A tryptophan on a strand of SulA, the SOS cell division inhibitor from Nitrincola, is the landmark of this site, set among mostly polar loop and helix residues.

The target sequence is: MYSTYTAIECISADARLVRPALEKVAHQEKWITLISPPKDYPDVHLLLDAGVHPNSVRMIHYDQKELCALACQAAENGLSSLVMLWVNTPLKQHEMQALQRASQLGNCMSLVFRKAQTTQHYQYPLWEDRTRPSPASLA

The starting nanobody is: EVQLVESGGGQVETGGSLRLSCQASGSVSSVRMMAWFRQRPGKEREFVATIGIRSGSTTYGSSVKGRFTISRDNAKSTVYLQMNSLKPEDTAVYYCYARIDFSESWGQGTQVTVSS

A model of the two together, with the target as the first chain:
Amino acid sequence: MYSTYTAIECISADARLVRPALEKVAHQEKWITLISPPKDYPDVHLLLDAGVHPNSVRMIHYDQKELCALACQAAENGLSSLVMLWVNTPLKQHEMQALQRASQLGNCMSLVFRKAQTTQHYQYPLWEDRTRPSPASLA
Amino acid sequence: EVQLVESGGGQVETGGSLRLSCQASGSVSSVRMMAWFRQRPGKEREFVATIGIRSGSTTYGSSVKGRFTISRDNAKSTVYLQMNSLKPEDTAVYYCYARIDFSESWGQGTQVTVSS
Repeated sequence: MYSTYTAIECISADARLVRPALEKVAHQEKWITLISPPKDYPDVHLLLDAGVHPNSVRMIHYDQKELCALACQAAENGLSSLVMLWVNTPLKQHEMQALQRASQLGNCMSLVFRKAQTTQHYQYPLWEDRTRPSPASLA
Repeated sequence: EVQLVESGGGQVETGGSLRLSCQASGSVSSVRMMAWFRQRPGKEREFVATIGIRSGSTTYGSSVKGRFTISRDNAKSTVYLQMNSLKPEDTAVYYCYARIDFSESWGQGTQVTVSS
């Protein structure tokens, strides 16, 4: 998927799958917006290896029922080069279409992941130590 | 830590042009990106244009692409919005925005009114 401004469903947020997207946006000087990421995500080494400074990353935790609307707003408003969204259930077709349109309008790449219910196997605790900004203060 | 002051707003006829300015002051070396937003009467605030301060890379909202141009003068810590071919629907309060490390700043807004 190589349109710069698109929405993609991803099977995982593993570094090998995510790093190309991070590298593509690393120098764009916009936010990388994470919506409801797993605890301890992202690994700071993933960011640094992709050339992303941690101060470009913001994190928003929100109600699962409104996540698609929030993601569309973040993708469309021109302030993010990358939106990464974690959902408990797959987005419906019309929700993915809305996110695709928002991504095109805001010149943003959007990645959608399923929240893992079973994973204790991977924790990246450094992320929470690095971010003091409250995502809720972005309004 | 960063203050933003807009200027250049006013009234102009349909088809006319106007240039907005936004000067940043304070800890300006921390500013990464600046943008213009607008709030039209009865509408939510919407994205108009962004510019990366170091890269100069620009993006535009679809309703203004081709008519508006964002630019910067890093020596003056100022970004501009050149608005051409103005329409009545461009009437709005225009807000300057800056992304700083871990934070953001907004200006107080400047009114643009496009008359028929």

Numbering runs sequentially along each chain, not by an antibody scheme. All structures and effects on binding described here are computed predictions, with none measured in the laboratory.

At the start, the binder's CDR3 meets that tryptophan, W31, through Y97 and R99, and the target's P54 and N55 through D101 and F102. CDR2 lies along target E29 and K30, as does M33 of CDR1, while framework residues F37 and F47 cover target N77 to L79. Each step modifies the best design so far, called the parent.

The first step is T50->E + R99->L. T50, in CDR2, rests against target K30, while R99 lies on W31 and hydrogen bonds to the backbone of E29. The pair is predicted to weaken binding greatly and is dropped. No reliable complex emerges. Glutamate might seem a natural partner for K30, but any benefit could be outweighed by crowding or by losing the arginine's reach.

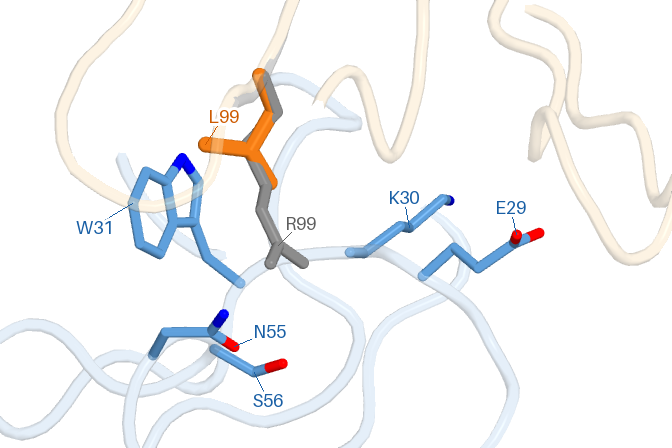
R99->L overlaid on the parent's pose near target E29, K30 and W31, with the old side chain gray, the new one orange and target residues blue. In every panel, a dashed line is a polar contact in that particular model; some don't hold up in repeat predictions, and the text doesn't count them.

Next comes M33->R + R99->Y, replacing the same arginine along with the methionine that touches target E29, K30 and L79. Predicted affinity decreases sharply, so the starting design remains the parent. The variant cannot be placed with confidence. An arginine beside K30 may be repelled, and a rigid ring may fit poorly at 99, but the two effects cannot be separated.

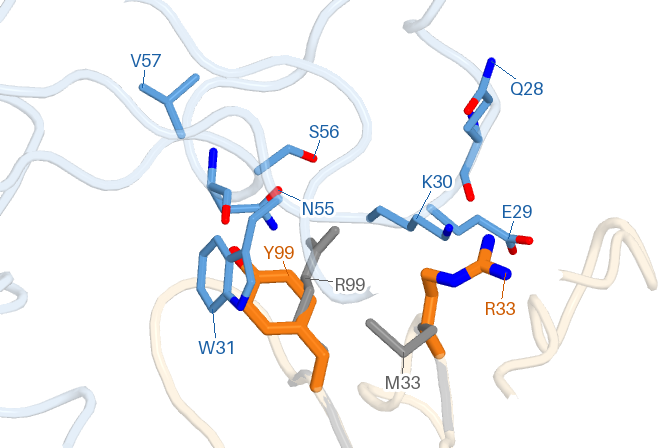
M33->R + R99->Y overlaid on the parent's pose, near target E29, K30, W31 and S56.

G52->K adds a long, charged side chain where CDR2 only grazes target E29. The calculation strongly disfavors it, and the glycine stays. There is no dependable pose to inspect, but the loop probably needs a tiny residue here, either for its own shape or to approach the target.

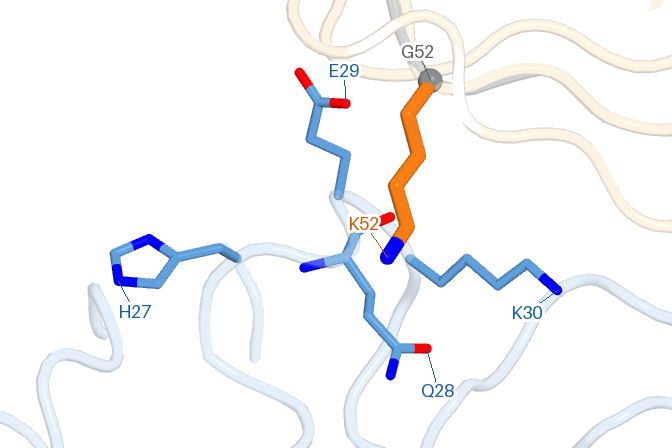
G52->K overlaid on the parent's pose, beside target H27, Q28, E29 and K30.

F102->Q replaces the CDR3 ring that leans on target P54 and N55. Predicted affinity is much higher, and this variant becomes the parent. The glutamine still lies against N55 and now hydrogen bonds to it, suggesting that this asparagine prefers another amide to a hydrophobic cover. Elsewhere, binder R32 gains contact with target H53 and binder F47 with target G106 and N107, while M33 leaves target L79.

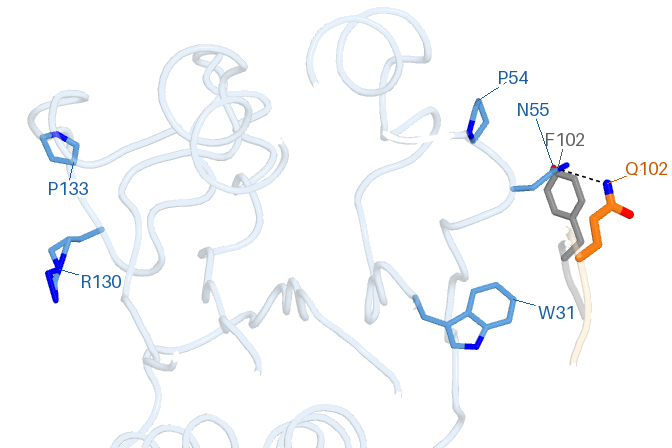
F102->Q with target W31, P54 and N55.

In S57->N + E104->D, the CDR2 serine touches and hydrogen bonds to target H27, whereas the CDR3 glutamate hardly reaches W31. The result is inferior by the score and is set aside. N57 stays against H27 without the hydrogen bond, D104 has no lasting contact, and binder R32 and R99 lose their packing against target H53 and K30, respectively. Any of these losses could contribute.

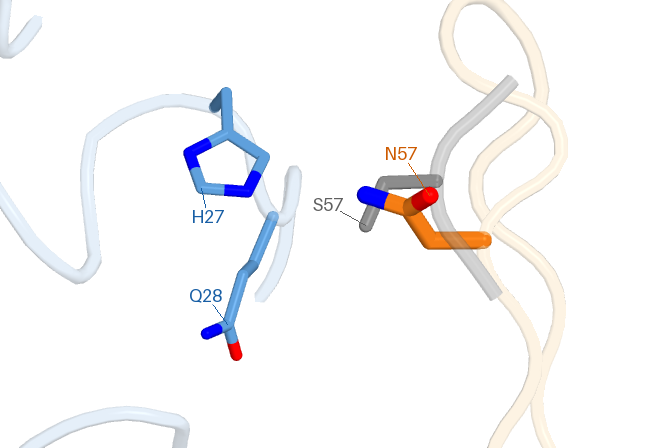
S57->N beside target H27 and Q28.

R32->H + R99->M exchanges two arginines. R32, in CDR1, lies against target H53 and hydrogen bonds to it. R99 now runs across target K30, W31 and S56, bonding to S56 and the E29 backbone. Together the replacements are predicted to strengthen binding, and both are carried forward. M99 keeps the packing without the hydrogen bonds, and H32 merely brushes E29. Binder M33 regains target L79 and Q102 adds a backbone-to-backbone bond with target N55, although F47 and I53 give up contacts. Methionine may fill the space without bringing positive charge near K30, though the credit belongs to the pair.

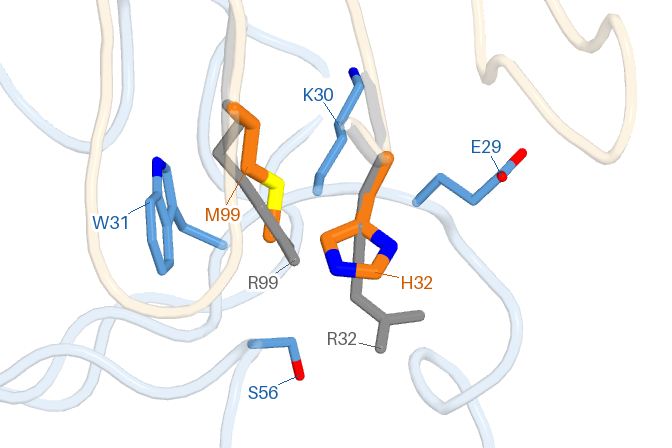
R32->H + R99->M with the old binder overlaid on the new pose, near target E29, K30, W31 and S56.

Q102->W puts an indole in place of the glutamine that holds target N55 through both side chain and backbone. Predicted affinity is lower, and Q102 is retained. The tryptophan spreads over target H53, N55 and S56 but makes neither hydrogen bond, while binder M99 and D101 lose their packing on S56 and N55, respectively. Broader coverage apparently fails to repay those losses.

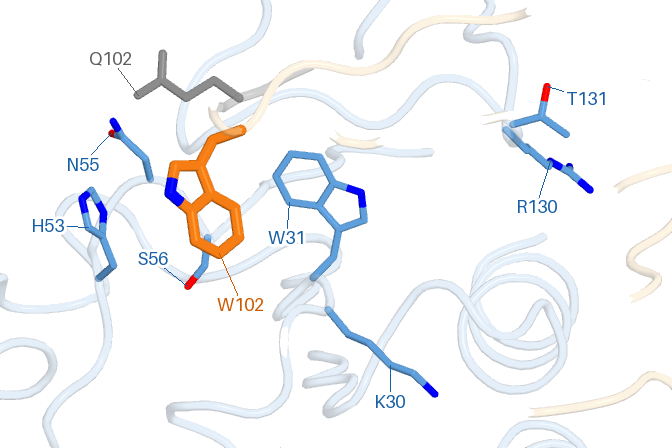
Q102->W among target W31, H53, N55 and S56.

M33->K + M99->F changes both methionines that touch target K30, the first also meeting L79 and the second W31 and S56. This design is far inferior by the score and is discarded. It has no trustworthy binding pose. As with the earlier arginine and tyrosine, a positive charge at 33 accompanies a ring at 99, so repulsion, crowding or both may be responsible.

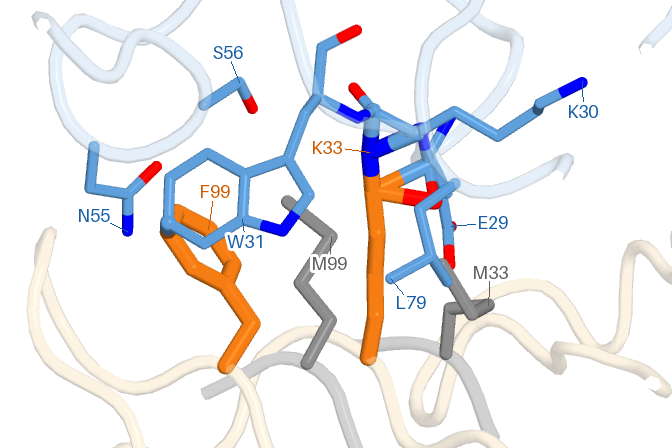
M33->K + M99->F near target K30, W31, S56 and L79.

S55->Q + M99->V alters that same methionine at 99, together with a CDR2 serine whose backbone and side chain both bond to target E29. Predicted affinity falls steeply, leaving the parent in place. The model finds no convincing arrangement of the two proteins. Short, branched valine plausibly cannot span K30, W31 and S56, though this step alone cannot clear the glutamine.

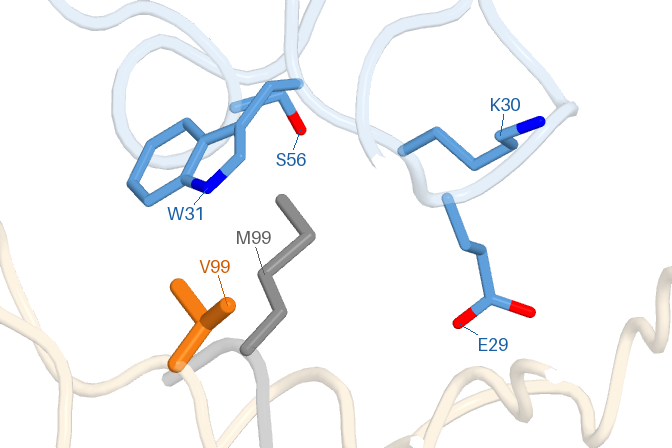
M99->V with target E29, K30, W31 and S56.

M99->K + Q102->W replaces the methionine lying over target W31 and the glutamine bonded to target N55. Predicted affinity is essentially unchanged, and the parent is kept. K99 preserves the packing, reaches E29 and hydrogen bonds to S56. W102 now sits on P54 and N55 with the backbone bond intact, and binder I53 and D101 gain hydrogen bonds. Since the tryptophan alone is disfavored, the long, flexible lysine seems to compensate for it.

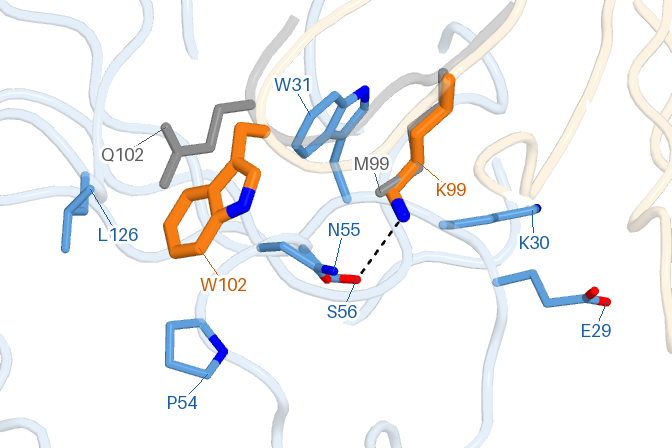
M99->K + Q102->W among target E29, K30, W31, P54, N55 and S56.

Y97->V shortens the CDR3 residue that hydrogen bonds to target W31 and rests on L79. This single replacement is predicted to weaken binding severely and is not adopted. No well-defined complex results. Valine has neither the hydroxyl nor the length of tyrosine, so it probably cannot bridge those two target residues.

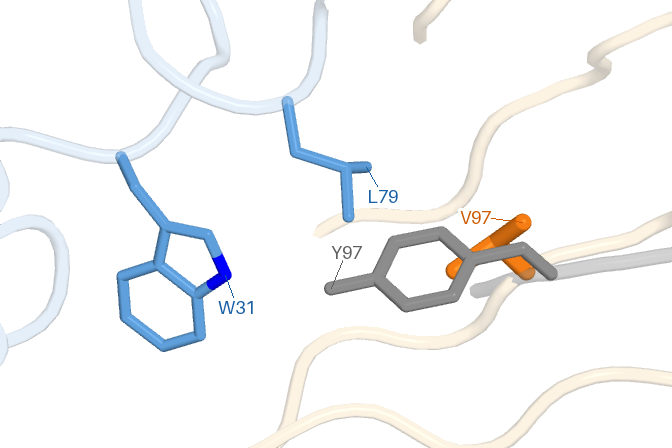
Y97->V with target W31 and L79.

S55->N revisits the serine bonded to target E29. The calculation has no clear preference, so serine stays. The binder's new asparagine keeps the backbone bond to E29 and lies against it, but its side chain bonds to the backbone of target H27 instead. Binder I53 also regains a bond to E29. The exchange looks roughly even.

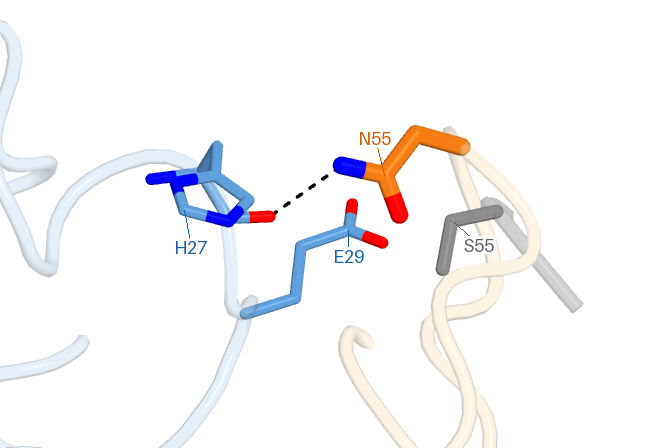
Binder S55->N beside target H27 and E29.

H32->T changes a CDR1 residue with only a glancing contact to target E29. The variant is about level with the parent by the score and is not taken up. Threonine is just as marginal a neighbor of E29, so this position seems to contribute little direct contact in this parent.

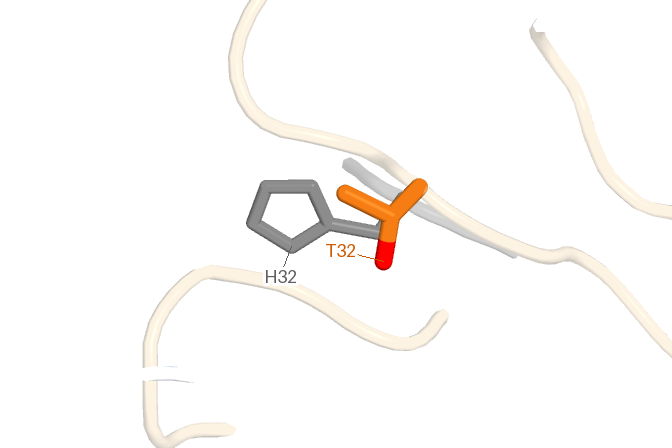
H32->T, with no target residue near enough to be drawn.

D101->Y + S103->Q acts on either side of Q102, where the aspartate touches target N55 and the serine skims W31. Predicted affinity decreases, and the parent stands. Y101 reaches target H53 as well as N55, and Q103 remains at the fringe of W31. These contacts do not explain the decline.

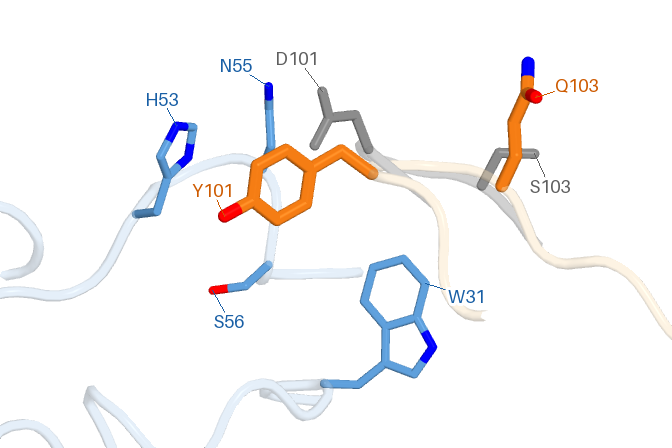
D101->Y + S103->Q near target W31, H53, N55 and S56.

S55->Q + S57->F enlarges two CDR2 serines, the first bonded to target E29 and the second without a stable partner in this parent. The calculation favors the pair, which is kept. Q55 retains the backbone bond to E29 and lies against H27 and E29, while F57 covers H27 and Q28. Binder H32, T59 and Y60 gain contacts with target H53, K30 and N107, respectively. The larger side chains probably help by covering the end of the target helix, though neither is tested alone. That Q55 is accommodated here also points to valine as the likelier problem in S55->Q + M99->V.

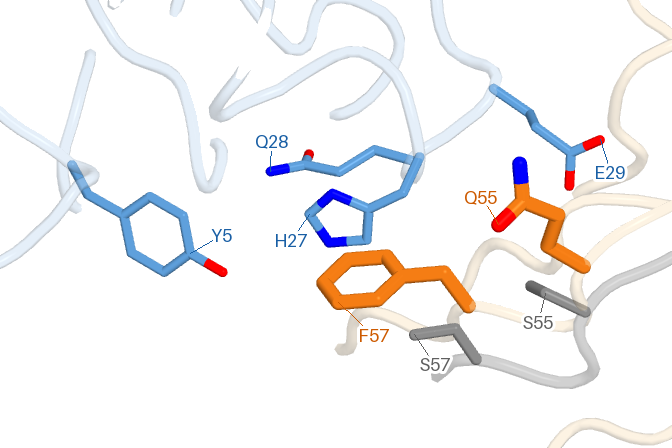
S55->Q + S57->F with target Y5, H27, Q28 and E29.

This is the best design overall, carrying R32->H + S55->Q + S57->F + R99->M + F102->Q. Its interface is confidently modelled, and its predicted affinity is far higher than at the start.

Its sequence is: EVQLVESGGGQVETGGSLRLSCQASGSVSSVHMMAWFRQRPGKEREFVATIGIRQGFTTYGSSVKGRFTISRDNAKSTVYLQMNSLKPEDTAVYYCYAMIDQSESWGQGTQVTVSS

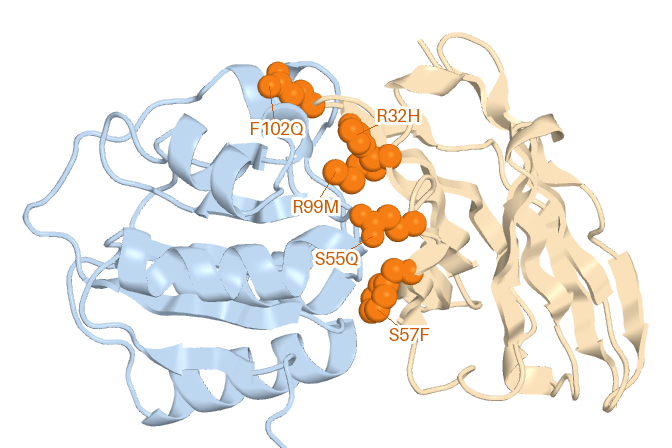
The final complex, with the target pale blue, the binder pale orange and side chains that differ from the start as orange spheres.

The predictions favor a binder centered on target K30, W31 and L79, with tyrosine at 97 and a long, flexible side chain at 99. Methionine, lysine and arginine are all accommodated there, whereas leucine, valine and aromatic rings appear only in strongly disfavored pairs. The same caution applies to positive charge at 33 and glutamate at 50. The best design keeps M33 and T50 against K30, and its framework phenylalanines over target N77 to L79.

On one flank, target N55 is best served by hydrogen bonds from glutamine at 102, and aromatic rings at 101 or 102 bring no predicted advantage. On the other, the calculation favors keeping G52 and the CDR2 backbone bonds to target E29, with glutamine at 55 and phenylalanine at 57 together covering target H27 and Q28.